Designing an antibody against a Nocardia Roadblock/LAMTOR2 domain

The target is a Roadblock/LAMTOR2 domain-containing protein from Nocardia. The site centres on a helix rich in acidic side chains and extends onto neighbouring strands and loops.

Target sequence: MVAWRETASDLAQSDLDGLLDEALTVAEQRLTEHGQLVPFGLVVDRKGTTQLITAEAAGATQSLALGTAAIGAMRSRIRAAALVVDVRLPDTGGDGVEVFLEHAEGIALTVLEPYRLEGENLSVSPLEASTAQRRIWR

The binder is an antibody Fv, starting from: VH: EVQLVESGGGLVKPGGSLKLSCAASGFTYLFRRRSWVRQSPEKRLEWVATILESWGSTYYPDSVKGRFTISRDNAKNTLYLQMSSLRSDDTAIYYCTRLGSYIDPKVYWGQGTILTVSS VL: DIVVTQSPKFMSTSAGDRVSITCKARQDISNNLNWYQQKPGQSPKLLIYRATNRYTGVPDRFTGSGSGTDFTLTISSVQSEDVADYFCQQNSFTPATFGAGTKLELK

A model of the two together, with the target as the first chain:
């Protein structure tokens, strides 16, 4: 999204760009290695350290809710967060990696990476990004 | 197996231009967070450019900002560094790299290509 | 950019000696510090990641320690094949930055 870059600080842009790139790297590796993607989160703490956040529950929706809650509990110690899920794309019949991104400065985005997995061969399509509602820094 | 192979180095006069290439092979898909790192004759390592593959965002230190441009051709799995307004202190071995991240520590370096800027 | 300061710049030692190389970051980078070895004519090779973890194939005599701002690479018994340049690299903030390097030689 070009508009958010025009008003975001250099730090927020760097944090969100790096966090998205790391999130997609992890997601793509898990898809190619395991054939599936269990929800996960990433956070950037106030010192700039990236940390993986995992939360397992009975299903994907509950796992995402636990991940969101765990990240929310850390909000005073972090400055950026991502939540990563595998989604079904009913309009195309395919799948995608959905990355929710939020920065403490008030930026929230959803990024979708459509993908096709055939055995261990992953192919991806161009990213689709949109603004999103805040979940962590309300 | 993963390979990064740089090319395009050579001798250039001050003020000149040169474009480096880095061909990548042995990857199953898009290799993210690729960078150029140079090493001076005094052995100092300096990051000089990064491209984040997701949005194509580019980052440079002040020492090269405005003179160097990183780009990629994902269909050819090739990374580029276009250099202009070259100065003698740009003389170095230029490495194509994928430096490790916090989550994925695996690091790849090419063999390097030599740029000499001399009158 | 995060400055990391590496010392010493040069070290001359005897085989079997214990040596230490230090890296100091200007601000807290937690454990996001890597160590590289570069032998003559070669590209850098990862030794230690996240301050203390030996990369695959790195001998046990290489030990990384520290967190926050102060980090140390220790070689408990220097071998002739350890003659190399050593670099630290912070990976907490983009862009990643390197220490100035330490040249290790045998007497």
């Amino acid at each position: 999204m070009v508009a958010w870059r025009e008003t975001a600080s250099d730090l927020a842009q760097s944090d969100l760009d790096g966090l998205l790139d790391e999130a997609l790297t992890v997601a793509e590796q898990r898809l190619t290695e395991h054939g599936q993607l269990v929800p996960f989160g990433l956070v950037v703490d106030r010192k700039g350290t990236t940390q993986l956040i995992t939360a397992e529950a009975a299903g994907a929706t509950q796992s995402l809710a636990l991940g969101t809650a765990a990240i929310g509990a850390m909000r005073s110690r972090i400055r950026a967060a991502a939540l990563v899920v595998d989604v079904r794309l009913p309009d195309t019949g395919g799948d995608g990696v959905e990355v929710f991104l939020e920065h403490a400065e008030g930026i929230a985005l959803t990024v979708l990476e459509p993908y096709r997995l055939e055995g261990e061969n992953l192919s991806v399509s161009p990213l689709e990004a949109s603004t999103a509602q805040r979940r962590i820094w309300r | 197996e993963v390979q990064l192979v740089e090319s395009g180095g050579g001798l250039v006069k001050p003020g000149g231009s040169l474009k480096l290439s880095c061909a990548a092979s042995g990857f199953t898909y898009l290799f993210r967070r690729r960078s150029w790192v140079r090493q001076s004759p005094e052995k100092r390592l300096e990051w000089v450019a990064t491209i984040l593959e997701s949005w194509g965002s580019t980052y440079y230190p002040d020492s090269v900002k405005g003179r160097f441009t990183i780009s990629r051709d994902n269909a050819k799995n090739t990374l580029y560094l276009q250099m202009s307004s070259l100065r003698s202190d740009d003389t170095a071995i230029y490495y194509c790299t994928r430096l490790g991240s916090y989550i994925d520590p695996k690091v790849y370096w090419g063999q390097g290509t030599i740029l000499t800027v001399s009158s | 950019d995060i400055v990391v300061t590496q010392s010493p710049k040069f070290m001359s030692t005897s085989a079997g000696d214990r040596v230490s190389i230090t890296c100091k970051a200007r601000q807290d980078i937690s454990n996001n510090l890597n160590w590289y070895q570069q032998k003559p004519g070669q590209s850098p090779k990862l030794l230690i990641y996240r301050a203390t973890n030996r990369y695959t194939g790195v001998p046990d005599r290489f030990t990384g320690s520290g967190s926050g701002t102060d980090f140390t690479l220790t070689i408990s018994s220097v071998q002739s094949e350890d003659v190399a340049d050593y670099f630290c690299q912070q990976n907490s903030f983009t862009p990643a930055t390197f220490g100035a390097g330490t040249k290790l030689e045998l007497k």

Numbering runs sequentially along each chain, without a standard antibody scheme. Binder residues are marked heavy or light; all others belong to the target. Every structure and effect on binding here is a computer prediction, not a measurement. Each round alters the parent sequence, meaning the best design so far.

For heavy Tyr102Asn/Ile103Val, the model expects binding to rise, and both changes are kept. Heavy Tyr102 lay against target Thr49 and Thr50; asparagine retains only Thr50. Heavy Val103 still meets Glu22 and Val26, but gives up isoleucine's reach to Leu42, Thr50 and Leu52 and a backbone hydrogen bond to Glu22. Smaller side chains may seat CDR-H3 more comfortably, though the contacts alone do not explain the gain.

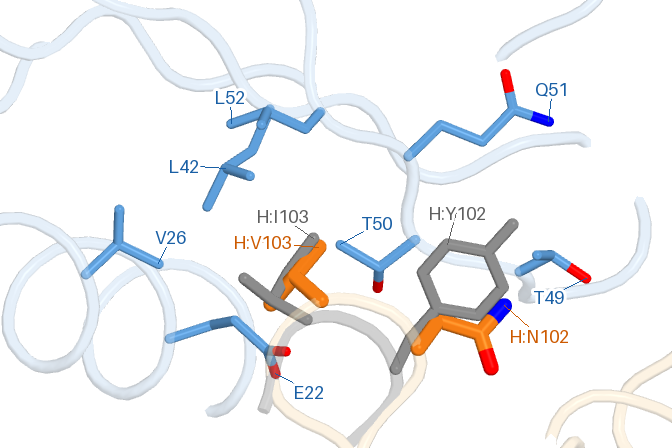
Heavy Tyr102Asn/Ile103Val near target Glu22, Val26, Thr49 and Thr50, with old side chains gray, new ones orange and target residues blue. Here and below, any dashes link polar atoms that lie close in one sampled model; the text goes by what most predictions agree on, which may be fewer bonds.

The binder with heavy Leu52Thr/Asn102Trp is predicted to underperform the parent sequence. Tryptophan adds contact with target Leu42 and Leu52, but in CDR-H2 threonine only grazes Asp17 and Asp21, where leucine rested firmly. Heavy Arg32 also loses its salt bridge to Glu113. Either change could be responsible.

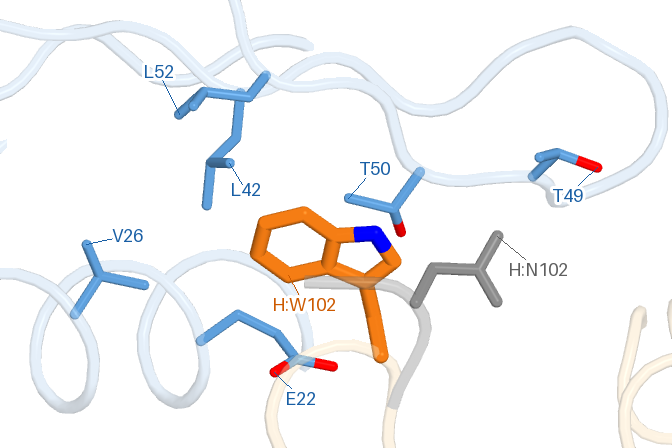
Heavy Asn102Trp beside target Glu22, Leu42, Thr50 and Leu52.

As a variant of the parent sequence, heavy Tyr59Phe is predicted to bind about equally well, so tyrosine stays. Removing the hydroxyl removes a hydrogen bond to target Asp17. That bond seems to be worth little, perhaps because water can replace it, or because heavy Val103 compensates by reaching Leu42 and Thr50.

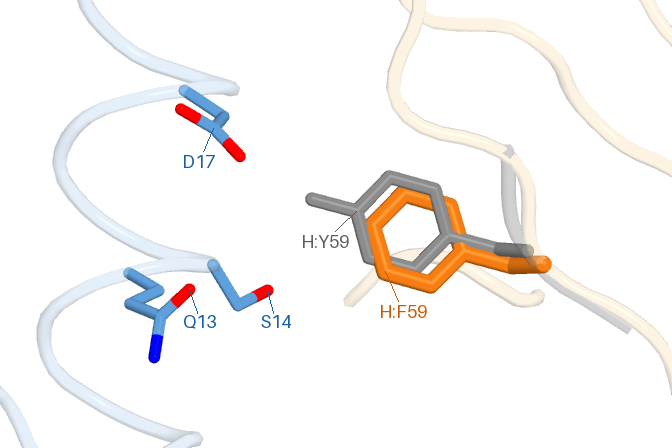
Heavy Tyr59Phe near target Gln13, Ser14 and Asp17.

The mutant combining heavy Ser101Arg and light Asp28Ser looks like a large step backward in predicted binding. Heavy Ser101 hydrogen-bonded to target Glu22, and light Asp28 formed a salt bridge with Lys47. The variant cannot be placed reliably, so its contacts are unknown. Arginine may be too long despite its complementary charge, or the salt bridge may be missed.

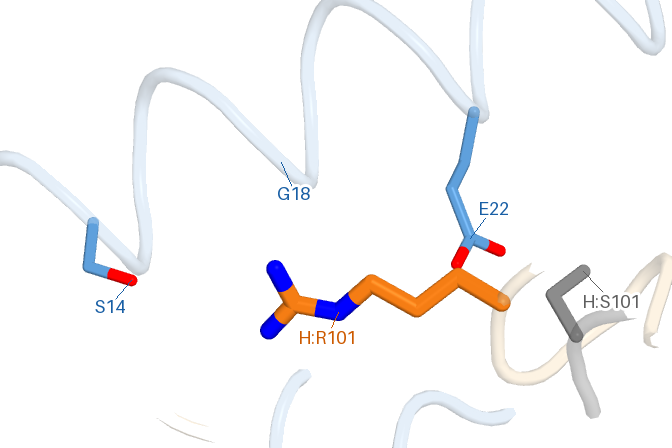
Heavy Ser101Arg near target Ser14, Gly18 and Glu22.

Heavy Leu30Asn/Ser54Ala appears beneficial to predicted binding, and the pair joins the parent sequence. In CDR-H1, asparagine hydrogen-bonds to target Glu28, which leucine merely brushed. Heavy Ala54 sheds serine's side-chain bond to Asp21 but keeps the backbone bond and the contact with Leu20. Both are sensible matches, amide to carboxylate and methyl to leucine, and we cannot divide the credit.

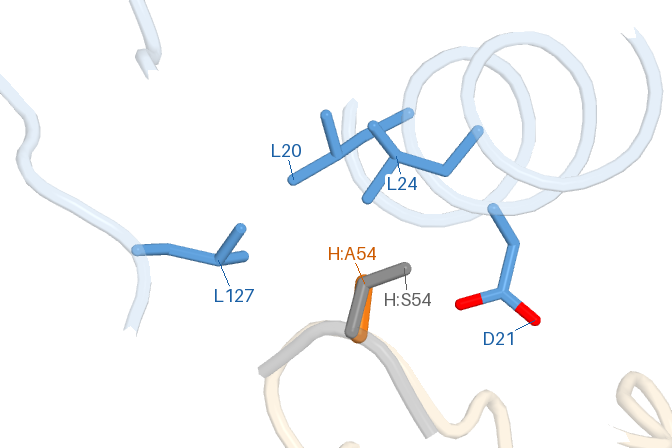
Heavy Ser54Ala among target Leu20, Asp21, Leu24 and Leu127.

For heavy Tyr59Phe/Val103Thr, the model expects binding to fall sharply. Heavy Phe59 again lacks the bond to target Asp17. Threonine hydrogen-bonds to Glu22 but abandons valine's contacts with Leu42, Thr50 and Gln51. Since heavy Tyr59Phe alone was neutral in an earlier parent, suspicion falls on putting a hydroxyl into a partly hydrophobic patch.

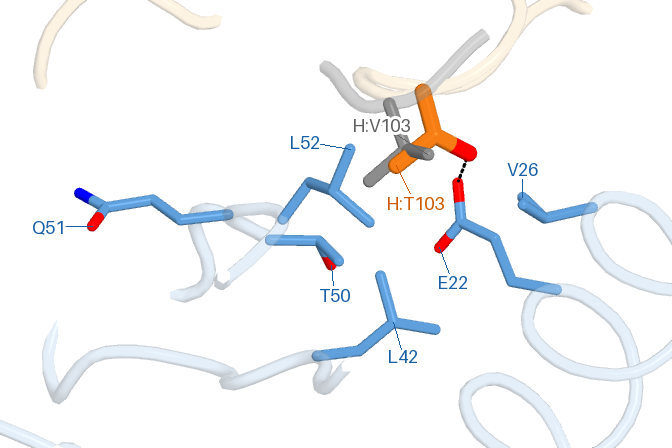
Heavy Val103Thr near target Glu22, Leu42, Thr50 and Gln51.

The binder with heavy Tyr59Thr and light Ser30Tyr/Ser92Glu is predicted to fall far short of the parent sequence. Heavy Thr59 no longer reaches target Ser14 or Asp17. Light Tyr30 only skims Lys47, light Glu92 loses serine's bond to that residue's backbone, and the light Asp28 salt bridge goes too. Both chains loosen their hold, so no single cause stands out.

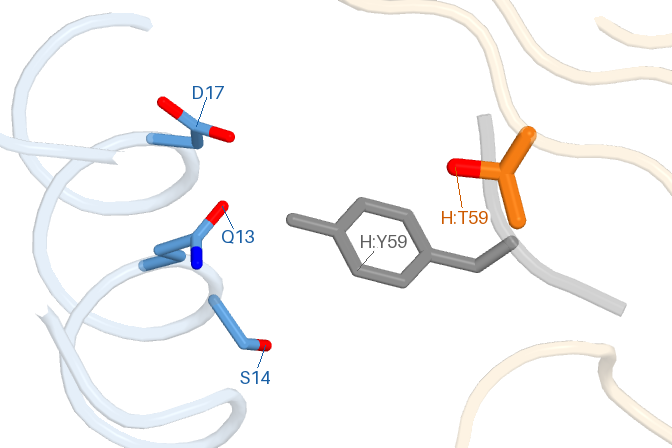
Heavy Tyr59Thr near target Gln13, Ser14 and Asp17.

As a variant of the parent sequence, heavy Asp104Ile is a stronger predicted binder and is carried forward. Aspartate hovered near target Glu22, Thr25 and Gln29, whereas isoleucine settles onto Thr25 and Val26. Heavy Tyr29 and Arg32 also gain contacts with Thr25, although heavy Asn30 loses its bond to Glu28. The likely lesson is to cover nonpolar surface while withdrawing negative charge from an acidic helix.

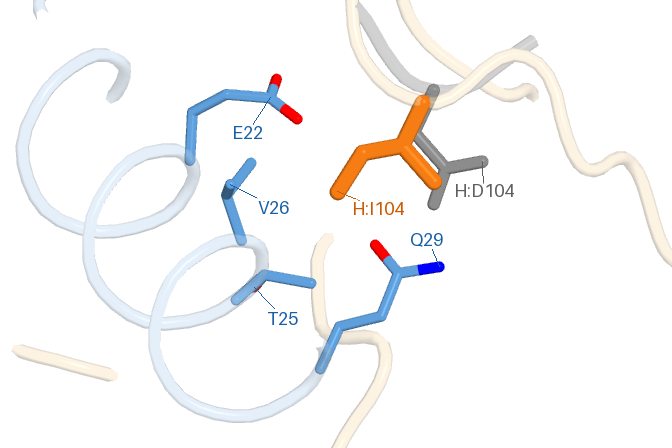
Heavy Asp104Ile beside target Glu22, Thr25, Val26 and Gln29.

The mutant with heavy Asn30His and light Asp28Phe looks like a step backward in the model. Histidine makes a backbone hydrogen bond to target Glu28, which asparagine now barely reached. Light Phe28 still lies against Lys47 but cannot pair with its charge. That loss, along with lost CDR-H1 contacts to Thr25, may outweigh the new bonds.

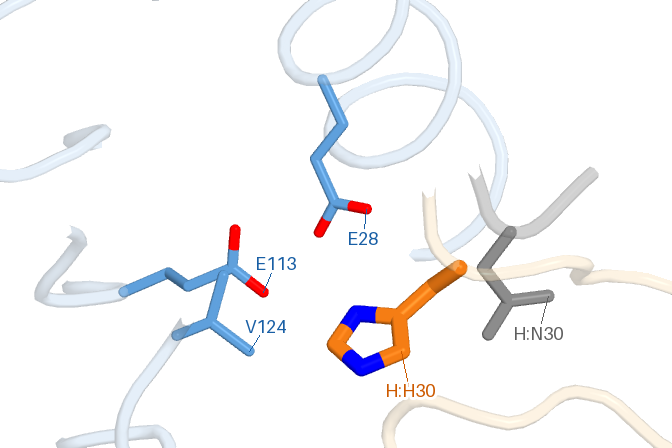
Heavy Asn30His near target Glu28, Glu113 and Val124.

Heavy Arg33Leu/Asn102Thr/Ile104Trp appears strongly detrimental to predicted binding. Heavy Leu33 forfeits arginine's salt bridge with target Glu22, while heavy Thr102 rests on Thr50. Tryptophan trades Val26 for Gln29, and heavy Tyr29 leaves Thr25, Glu28 and Gln29. The large ring may be crowding its neighbour, but three simultaneous changes leave that uncertain.

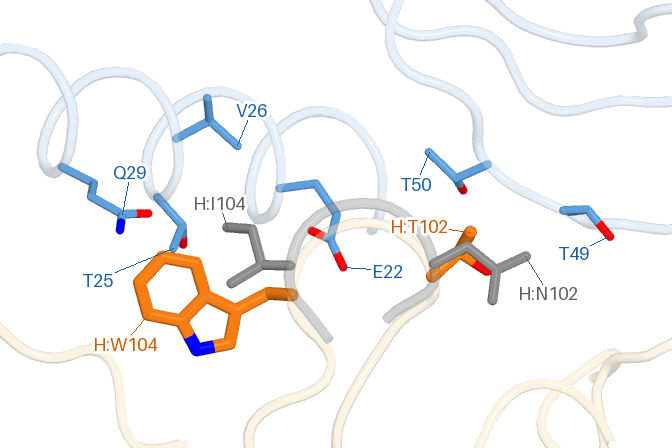
Heavy Asn102Thr/Ile104Trp near target Thr25, Val26, Gln29 and Thr50.

For heavy Ala54Phe/Tyr59Asn with light Phe93Met, the model expects binding to drop steeply. Heavy Phe54 reaches target Leu127 but loses alanine's backbone bond to Asp21, which suggests that its bulk shifts the loop. Heavy Asn59 makes no lasting contact, and light Met93 leaves Ser14, where phenylalanine sat. Any of these could contribute.

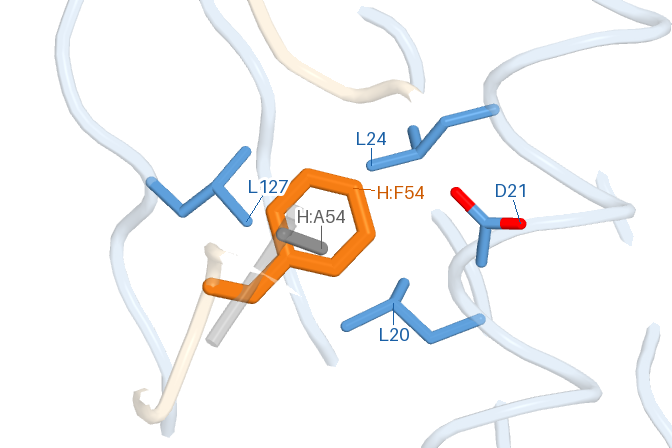
Heavy Ala54Phe among target Leu20, Asp21, Leu24 and Leu127.

The binder with heavy Arg34Met is predicted to do far worse than the parent sequence. Neither side chain has a stable contact with the target, yet heavy Tyr29 loses Thr25, Glu28 and Gln29. We can infer that arginine supports the shape of CDR-H1, or supplies useful positive charge near an acidic surface.

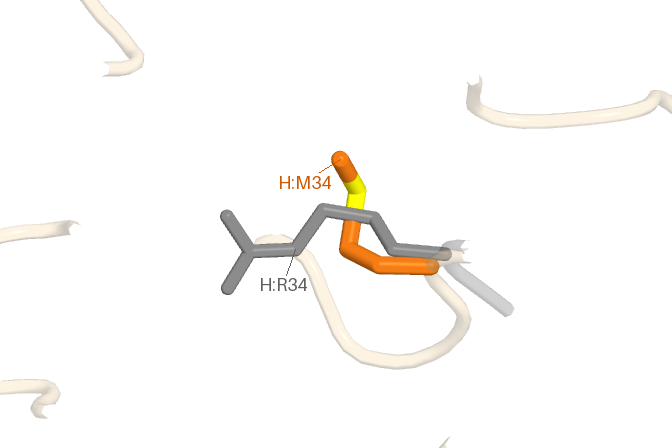
Heavy Arg34Met, with no target residue close enough to be drawn.

As a variant of the parent sequence, heavy Tyr29Arg with light Asn32Tyr is a weaker predicted binder. Light Tyr32 makes fuller contact with target Thr49 than asparagine did. Heavy Arg29, however, only brushes Glu28 and Leu122, where the ring covered Thr25, Glu28 and Gln29. A nearby acid does not guarantee a salt bridge, and the lost packing is the likelier cost.

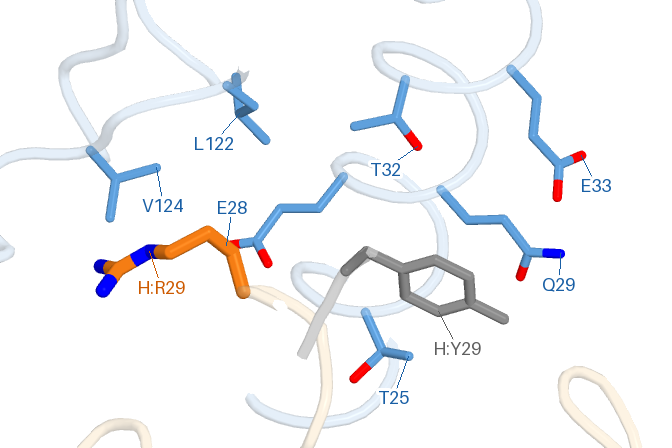
Heavy Tyr29Arg near target Thr25, Glu28, Gln29 and Leu122.

The mutant with heavy Ser101Thr and light Ser30Gly/Pro95Ser looks like an improvement in predicted binding, and all three changes are kept. Threonine preserves serine's hydrogen bond to target Glu22 and packs against it too. Light Gly30 barely meets Lys47, and light position 95 makes no stable contact before or after. Heavy Tyr29 gains a bond to Gln29 and heavy Asn102 one to the Thr50 backbone, while the heavy Arg33 salt bridge and heavy Tyr59 bond disappear. The benefit may come from threonine's methyl, from loop adjustment, or from both.

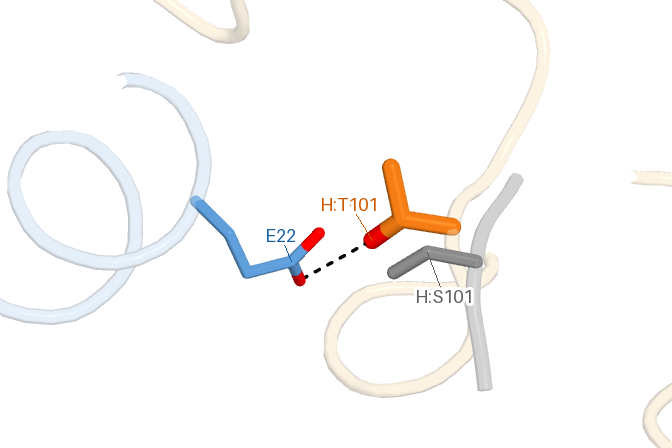
Heavy Ser101Thr beside target Glu22.

Heavy Leu52Gln with light Phe93His appears detrimental to predicted binding. Glutamine still meets target Asp17 and Asp21, and histidine keeps phenylalanine's contacts with Asp15, Gly18 and Val44 while adding a bond to Thr50. However, the bonds just gained by heavy Tyr29 and Asn102 vanish. Burying more polar side chains may also cost more than it returns.

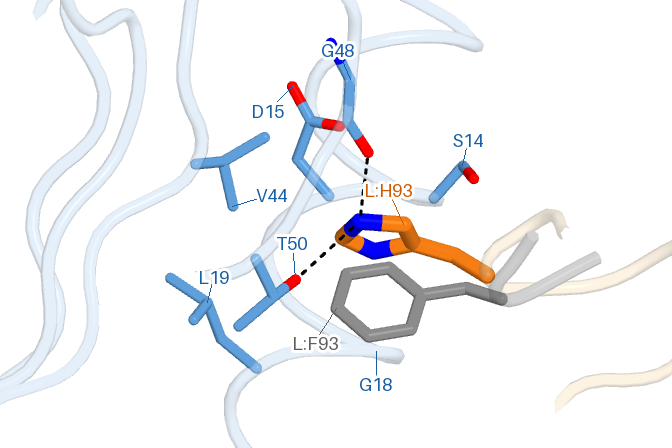
Light Phe93His among target Asp15, Gly18, Val44 and Thr50.

For heavy Leu52Ser, the model expects a large fall in binding. Serine hydrogen-bonds to target Asp21 but loses leucine's packing across Asp17 and Asp21, and heavy Trp55 loses Val111. This isolated change agrees with the threonine and glutamine rounds: the position seems to need hydrophobic bulk, even beside acids.

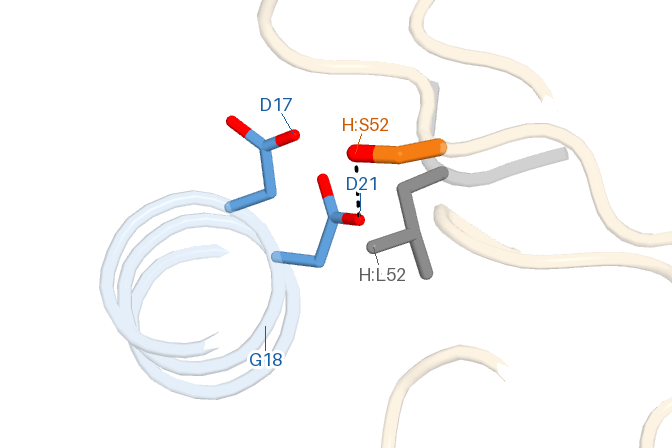
Heavy Leu52Ser near target Asp17, Gly18 and Asp21.

The best design overall comes from round 14 and carries heavy Leu30Asn/Ser54Ala/Ser101Thr/Tyr102Asn/Ile103Val/Asp104Ile and light Ser30Gly/Pro95Ser. Its interface is confidently modelled, and it is predicted to bind far better than the start.

Final sequences: VH: EVQLVESGGGLVKPGGSLKLSCAASGFTYNFRRRSWVRQSPEKRLEWVATILEAWGSTYYPDSVKGRFTISRDNAKNTLYLQMSSLRSDDTAIYYCTRLGTNVIPKVYWGQGTILTVSS VL: DIVVTQSPKFMSTSAGDRVSITCKARQDIGNNLNWYQQKPGQSPKLLIYRATNRYTGVPDRFTGSGSGTDFTLTISSVQSEDVADYFCQQNSFTSATFGAGTKLELK

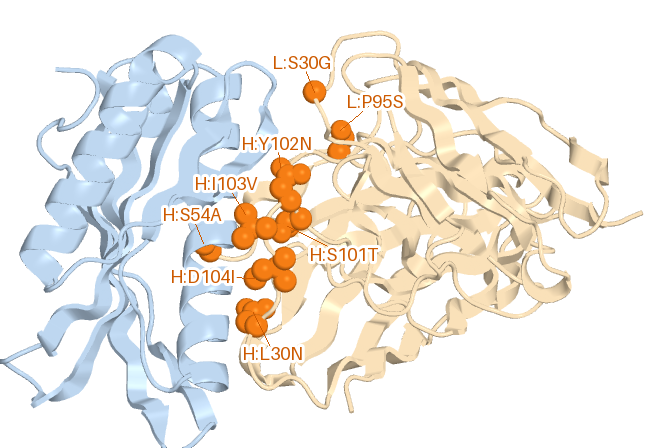
The final complex, with the target pale blue, the binder pale orange and side chains that differ from the start as orange spheres.

What does this target want? The predictions favor close packing along its acidic helix: an aromatic ring at heavy 29, leucine at heavy 52, a small residue at heavy 54, and medium-sized aliphatic side chains at heavy 103 and 104. Heavy Trp55, never varied, covers target Trp4, Leu20 and Val111, while light Phe93 covers Gly18 and Val44.

The favored polar residues are precisely placed. Heavy Arg32, also untested, pairs with target Glu28 and Glu113, and light Asp28 with Lys47. Small polar side chains at heavy 101 and 102 meet Glu22 and Thr50, and heavy Arg34 is worth keeping despite its lack of direct contact. The predictions argue against trading hydrophobic packing for a hydrogen bond at heavy 52 or 103, and against an acid at heavy 104. More tentatively, since those changes came in combinations, they discourage bulky residues at heavy 54, 101, 102 and 104, and loss of the ring at heavy 59.